The target is a CDI immunity protein domain-containing protein from Gammaproteobacteria, and the sequence used here may be a single domain of it. The binding site combines a patch of aromatic side chains, a strand with exposed backbone and the loop that follows it, bordered by many acidic residues.

Target sequence: MDKIYNELFSQSFPSDEQLVEFALKRHGYCMDNGYYGVTYPDDLDEYEREVEGQCIPEGMLRINYWDGSENESLVSERDYLSALKNYLTRKGNKELARCLTAA

The binder is a helical miniprotein of 69 residues that meets the target mainly through its third helix.

Starting design: NGIEEDAKDPDIRPMEDLKEEILKIVASIIYAIYGKKDPKLARELAAEKRADINRFFRKLIKRYKKAKQ

Here is the predicted structure of the unmutated complex.
Amino acid sequence: MDKIYNELFSQSFPSDEQLVEFALKRHGYCMDNGYYGVTYPDDLDEYEREVEGQCIPEGMLRINYWDGSENESLVSERDYLSALKNYLTRKGNKELARCLTAA
Amino acid sequence: NGIEEDAKDPDIRPMEDLKEEILKIVASIIYAIYGKKDPKLARELAAEKRADINRFFRKLIKRYKKAKQ
């Protein structure tokens, strides 16, 4: 789990500042390679919900990652934010990490 | 397919090439409009559009791969 989060957060896009901005706005993203990303419930469009039958419960988000194959996992937003805060703290970005706690 | 296999796929490679061109054009437009007068907004909008475009193309590629199964 820590390995998955480290790979999710350490890509060239989004940057650390952008990761925080997307988290505060609850705006999904996908990095340039397409295999890592985050999807919030409101990021799903009508086709994804109605035709593909996708659902992300409130308070949850979906993580996409690569470990030799394509993977999806549902995680709580609280656990995601905690992981991002810990990542930023370990990198020495304590100012950015505090942005996630001040809310 | 993995990242390296997608880069070689004759049907997926053009989608990824087009995505890269669209990303450059969109960023250029945003910075042309906002880059001097509101650089913070330019940076935020460019990041949001990059996230949106990346998600859009990932969805297209996934649907293509599913249809080929």

All structures and outcomes here are computed predictions, with no measured affinities behind them. Each step makes one or two changes to the parent, meaning the best design so far, and the changes are carried forward only if the variant ranks higher.

## Step 1: I3T

Q: What does I3T, in the binder's first helix, do to the ranking?

A: It leaves the ranking about the same and is not kept. Binder I3 rests against target N33 and Y35, whereas the smaller threonine only grazes them. That packing seems to contribute little in this parent.

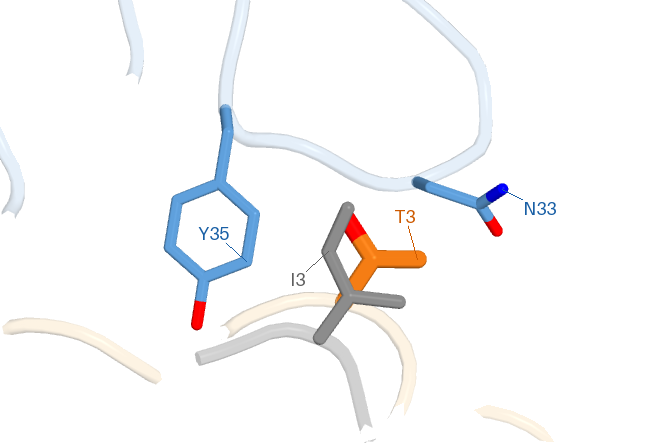
I3T beside target N33 and Y35, with the old side chain in gray, the new one in orange and target residues in blue. Dashes in these pictures mark polar contacts in a single prediction; the text goes by what most predictions agree on, which may be fewer bonds.

## Step 2: G2D and R55W

Q: How does the binder fare with G2D in the first helix and R55W in the third?

A: It ranks lower, so the parent stays. Like the arginine, W55 lies against target Y29 and C30. It also reaches V38 and trades a hydrogen bond to the backbone of target D43 for one to that of Y29. Binder D2 contacts target Y35 and W66 but sits near the negative E70. Charge repulsion or the bulky ring could be responsible.

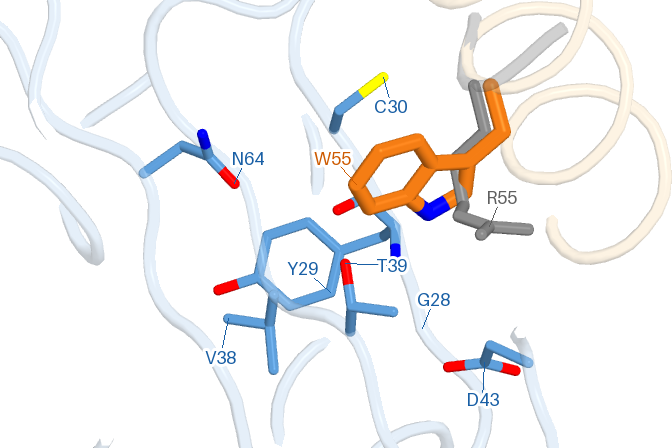
R55W with target Y29, C30, V38 and D43.

## Step 3: E44F

Q: Does E44F, replacing an acid with an aromatic ring in the third helix, make a difference?

A: The change is predicted to be neutral and is set aside. Binder E44 sits near target E21, another negative charge, while F44 leans on E21 and K25. Neither the relief from repulsion nor the added packing appears to count for much.

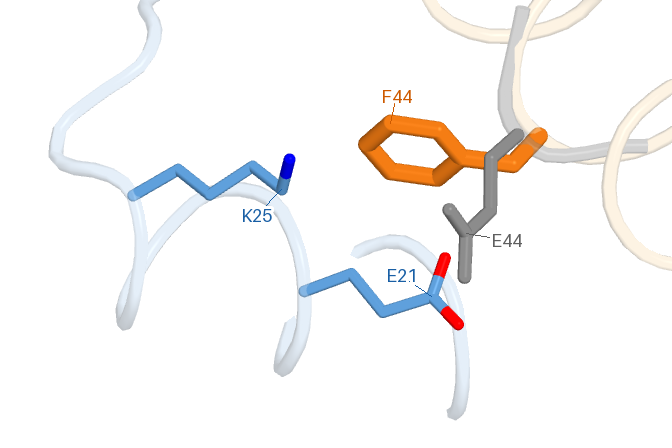
E44F next to target E21 and K25.

## Step 4: N1W and R43T

Q: What follows from N1W at the binder's N-terminus together with R43T in the third helix?

A: The variant ranks level with the parent, which is retained. Binder N1 only brushes target W66, and tryptophan finds no lasting contact. T43 gives up the arginine's salt bridge to target E17, suggesting that this bridge is dispensable.

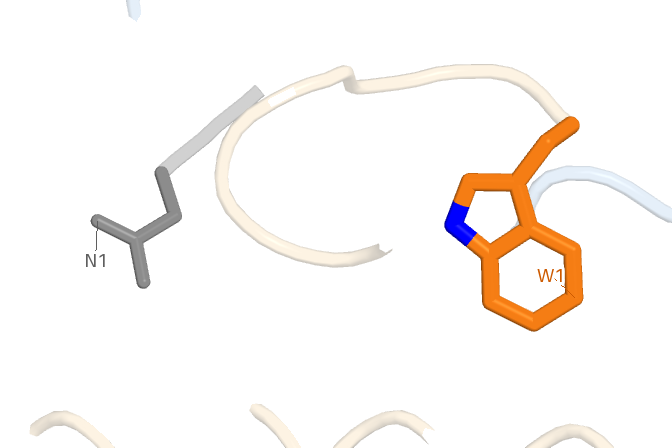
N1W, with the old binder laid onto the new pose and no target residue close enough to draw.

## Step 5: R55M

Q: What happens when R55M puts methionine in the middle of the third helix?

A: The variant is predicted to bind more tightly and becomes the parent. Methionine keeps the contact with target Y29 and C30 and adds G28, although the hydrogen bond to the backbone of target D43 goes and binder R58 leaves target Y35. A flexible, uncharged side chain probably fits this strand surface better than arginine.

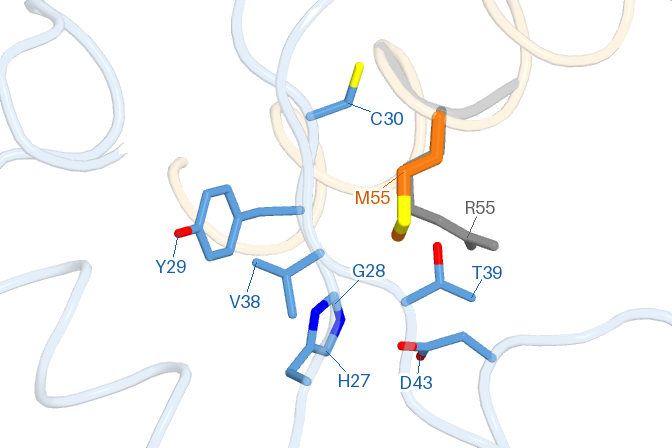
R55M among target G28, Y29, C30 and D43.

## Step 6: E44R

Q: How does reversing a charge in the third helix, with E44R, affect the design?

A: Predicted binding is essentially unchanged, and the parent keeps E44. The glutamate lies near target E21, but arginine lies near target K25. One pairing of like charges replaces another, which may explain the tie.

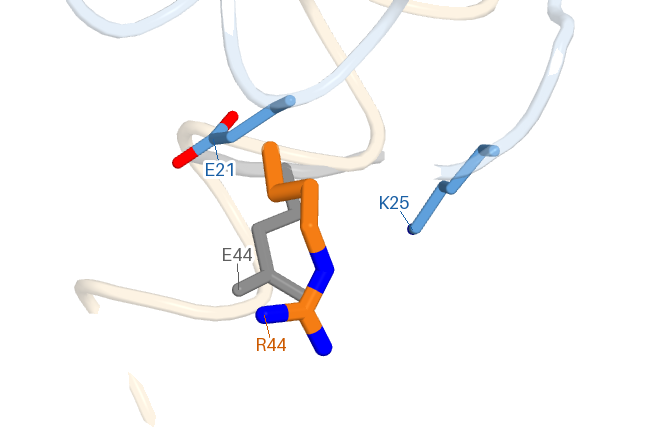
E44R alongside target E21 and K25.

## Step 7: A51G

Q: A51G removes a methyl group from the third helix. What is the effect?

A: It is predicted to diminish binding, so A51 stays. The alanine nestles among target F13, F22 and Y29, while glycine makes only glancing contact in this area. Binder M55 also loses target C30, though binder N54 gains contacts with target M31. The methyl probably fills a small aromatic pocket, and glycine may loosen the helix too.

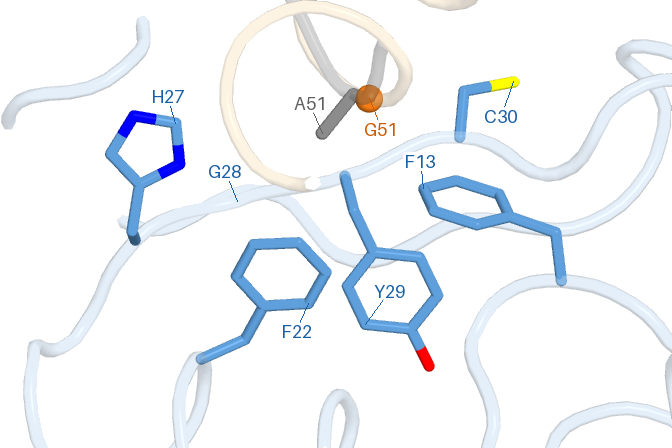
A51G with target F13, F22, Y29 and C30.

## Step 8: R58I

Q: Where does R58I, farther along the third helix, place the design?

A: It ranks lower than the parent and is dropped. Binder R58 lies against target C30, G34 and N64 and hydrogen-bonds to the G34 backbone. Isoleucine retains only the packing against G34, and binder G2 and D6 lose their hydrogen bonds to target Y35. Its branched shape may sit awkwardly here and shift the first helix.

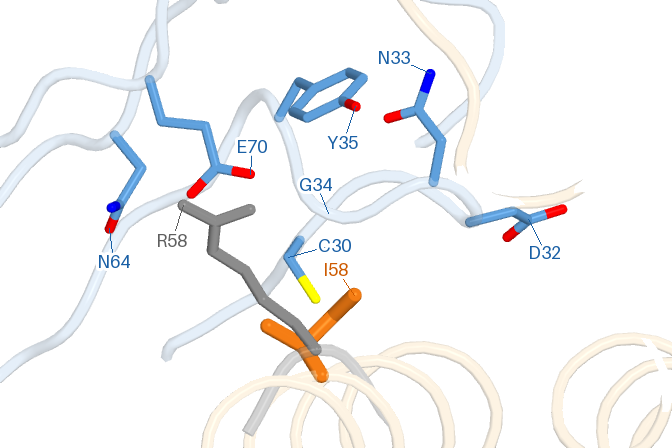
R58I near target C30, G34, Y35 and N64.

## Step 9: I3T and E16I

Q: What comes of pairing I3T in the first helix with E16I in the second?

A: The pair is predicted to be beneficial, and both changes enter the parent. Binder I3 touches target Y35, whereas T3 contacts target N33 and hydrogen-bonds to it. Neither E16 nor I16 holds a steady contact with the target. I3T alone is neutral in step 1, which hints at a role for E16I, but the parents differ and the contacts do not explain such a role.

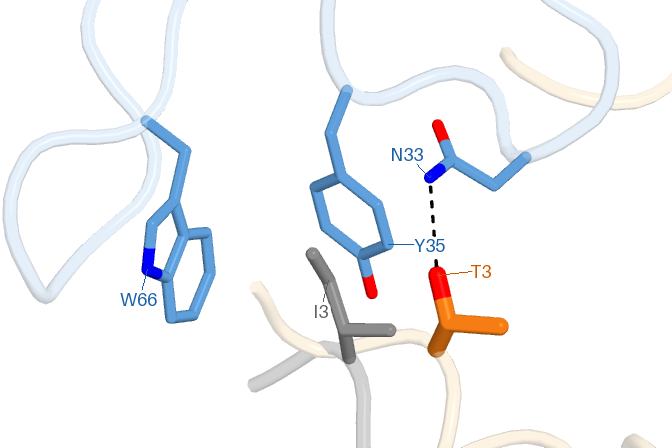
I3T with target N33, Y35 and W66.

## Step 10: A47Y

Q: How does the design respond to a larger side chain from A47Y, in the third helix?

A: It is predicted to bind more weakly, and alanine is retained. Binder A47 sits against target Q18, and tyrosine keeps that contact while adding target F13. The contacts alone do not explain the drop, though the ring may be too large for the space.

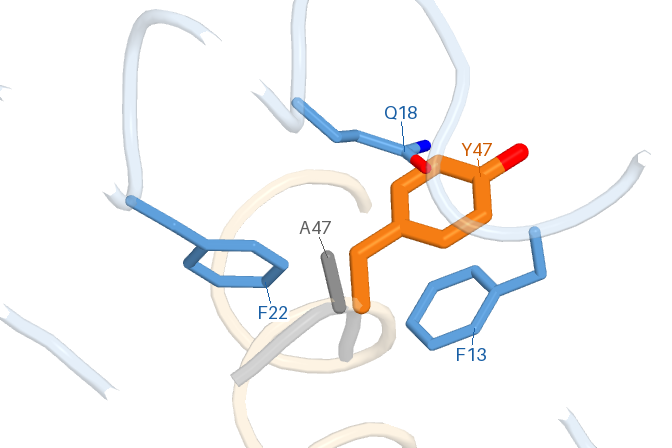
A47Y beside target F13, Q18 and F22.

## Step 11: E44L and R58M

Q: E44L and R58M make two charged positions in the third helix hydrophobic. What is the result?

A: Together they are predicted to be deleterious, and neither is kept. Binder L44 just skims target E21 and K25. M58 preserves the arginine's packing against target C30 and G34 without its like charge near target R62. Contacts are even gained elsewhere, so the loss has no evident cause and cannot be assigned to either change.

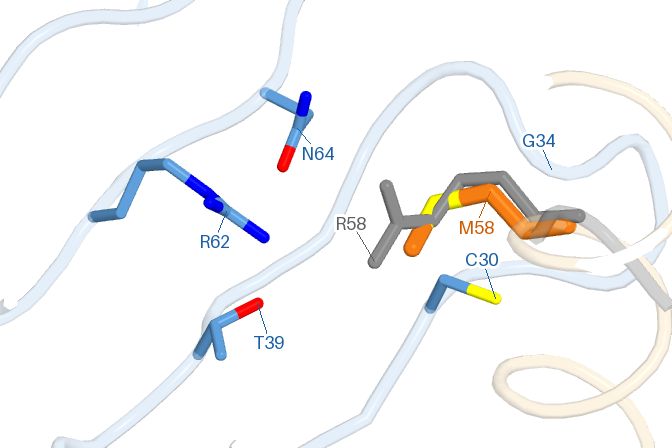
R58M with target C30, G34 and R62.

## Step 12: G2N and T3K

Q: What do the neighboring changes G2N and T3K do in the first helix?

A: They are predicted to be neutral, leaving the parent in place. Binder N2 settles against target W66, and K3 exchanges the threonine's hold on target N33 for a salt bridge to D32 and packing against Y35 and W66. Meanwhile, binder K19, R50 and N54 lose their polar links to target D32, so gains and losses may cancel.

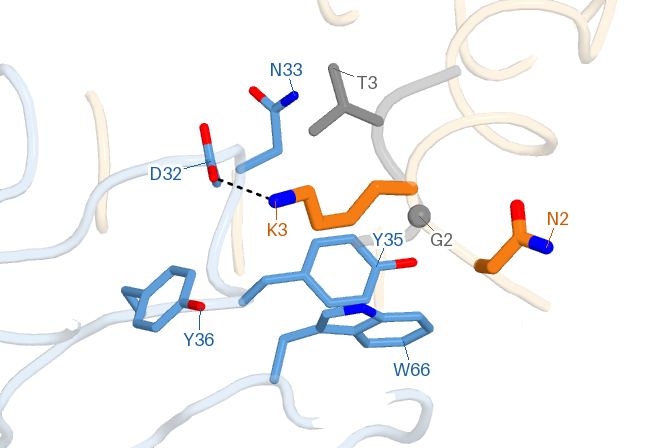
G2N and T3K near target D32, N33, Y35 and W66.

## Step 13: A51S and R63K

Q: How does a variant with A51S and R63K, both in the third helix, compare?

A: It ranks far lower and is discarded. Binder S51 gains a hydrogen bond to the backbone of target C30 but loses target F22. Nearby, binder D52 loses its bond to target H27, and M55 comes away from target G28 and Y29. K63 forfeits the arginine's packing against target Y47 and its salt bridge to target E52. A hydroxyl in the aromatic pocket, the lost arginine contacts, or both could account for the fall.

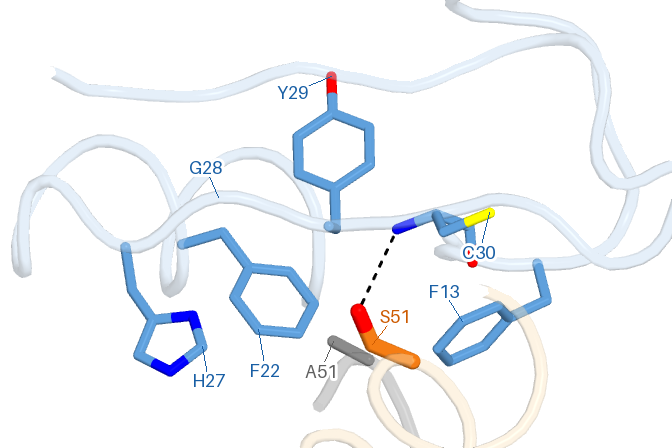
A51S among target F13, F22, Y29 and C30.

## Step 14: G2A and A51L

Q: What happens when G2A and A51L enlarge small residues in the first and third helices?

A: Predicted binding is greatly diminished, and the parent stands. Binder G2 scarcely meets target Y35 and W66, while A51 fits against target F13, F22 and Y29. The variant cannot be placed reliably on the target, so its contacts are unknown. Leucine plausibly overfills the pocket, although G2A is not tested separately.

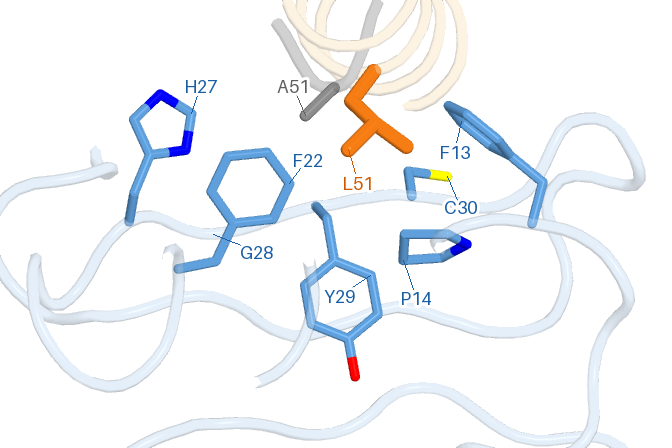
A51L with target F13, F22 and Y29.

## Step 15: M55F

Q: M55F swaps one hydrophobic side chain for another in the third helix. How does it fare?

A: The variant is predicted to bind far more weakly, so methionine remains. Both residues contact target G28, Y29 and C30, which leaves the gap unexplained by their partners. A rigid ring may fail to adapt where methionine can, in keeping with the lower rank of the tryptophan variant in step 2.

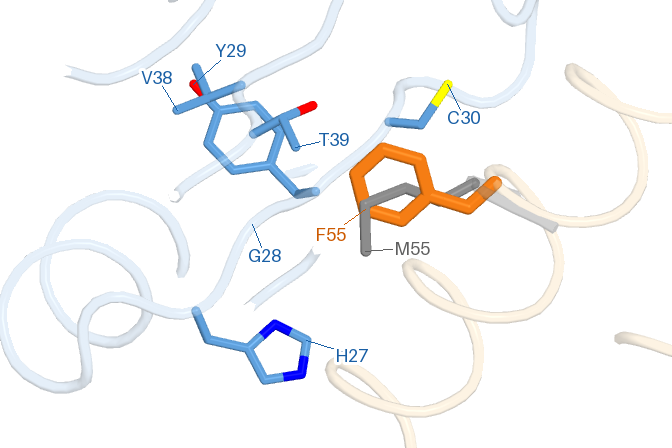
M55F beside target G28, Y29 and C30.

## Step 16: N1M and E44Y

Q: What is the effect of N1M at the N-terminus combined with E44Y in the third helix?

A: The combination ranks lower and is not carried forward. In this parent, binder N1 hydrogen-bonds to target N33 and rests on Y35 and W66, whereas methionine merely brushes W66. Y44 lies against target E21 and K25, and binder E48 loses its salt bridge to K25. Either lost polar contact might matter.

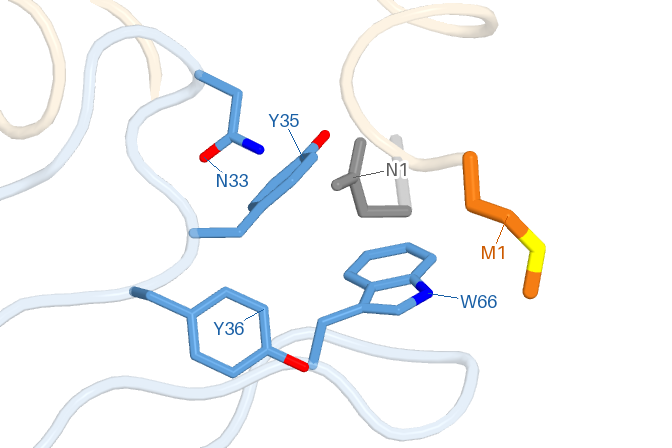
N1M near target N33, Y35 and W66.

## Step 17: E44R and R58A

Q: E44R adds an arginine to the third helix, and R58A removes one. How does the pair rank?

A: It ranks higher, and the variant becomes the parent. Binder R44 again has a like charge nearby in target K25. A58 retains only faint contact around target C30 and G34, but no longer puts a positive charge beside target R62. Target D32 also changes partners, from binder K19 and R50 to N1 and T3.

E44R alone is neutral in an earlier parent, so R58A is the likelier contributor. Charge removal seems insufficient as a reason, since the isoleucine and methionine variants rank lower. Alanine's small size may let the binder settle differently.

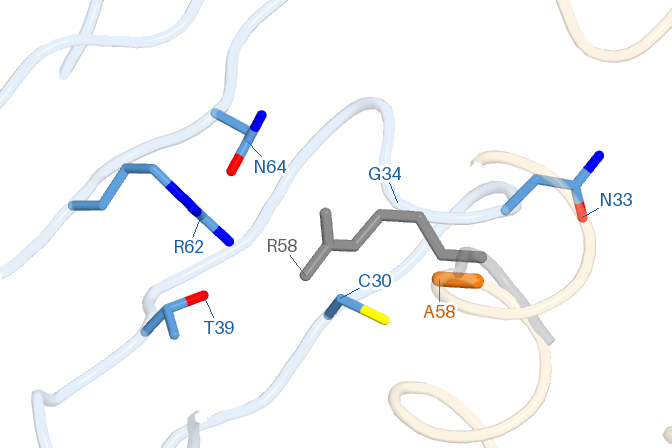
R58A with target C30, N33, G34 and R62.

## Step 18: N54W and K59N

Q: What do N54W and K59N, both in the third helix, do to the design?

A: They are predicted to be strongly deleterious, and neither is adopted. Binder W54 spreads across target C30 through N33 but lacks the asparagine's hydrogen bond to the C30 backbone. N59 replaces the lysine's salt bridge to target E48 with a hydrogen bond and loses the bond to the backbone of target D43. Broader packing apparently cannot make up for these polar contacts, though each change's share is unknown.

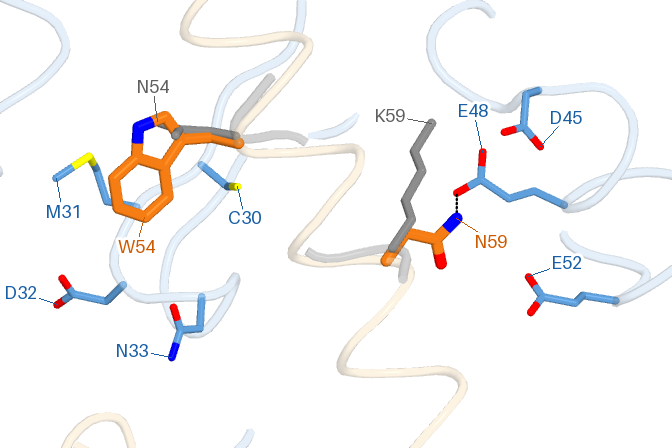
N54W and K59N with target C30, M31, D32, N33, D45 and E48.

## What the target wants

The best design overall comes from step 17. It carries I3T, E16I, E44R, R55M and R58A, ranks far higher than the start and has a confidently predicted interface.

Final design: NGTEEDAKDPDIRPMIDLKEEILKIVASIIYAIYGKKDPKLARRLAAEKRADINMFFAKLIKRYKKAKQ

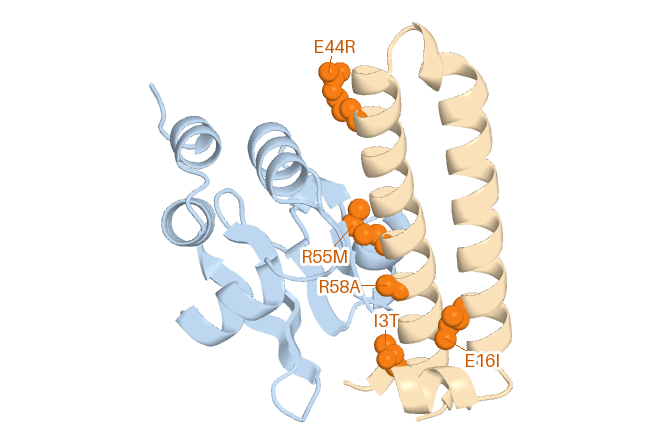
The final complex, with the target in pale blue, the binder in pale orange and side chains that differ from the start as orange spheres.

The predictions favor a third helix that fits closely against the target's aromatic patch and adjoining strand. At binder position 51, alanine suits the pocket formed by target F13, F22 and Y29. Position 55 does best with flexible methionine across target G28 to C30, and alanine is also preferred at 47 and, less certainly, at 58.

Polar contacts surround this center. Binder N54 bonds to the backbone of target C30, and binder D52 to target H27. Binder E48, K59 and R63 pair with target K25, E48 and E52, respectively. The predictions favor keeping these, though the evidence comes from paired changes. Binder position 44 is more tolerant, as is position 3, where threonine is favored in combination with I16.

The choices to avoid, on these predictions, are glycine and probably serine or leucine at binder position 51, aromatic rings at 47, 55 and possibly 54, and isoleucine at 58. At this site, a side chain that suits the available space tends to rank higher than one that simply touches more of the target.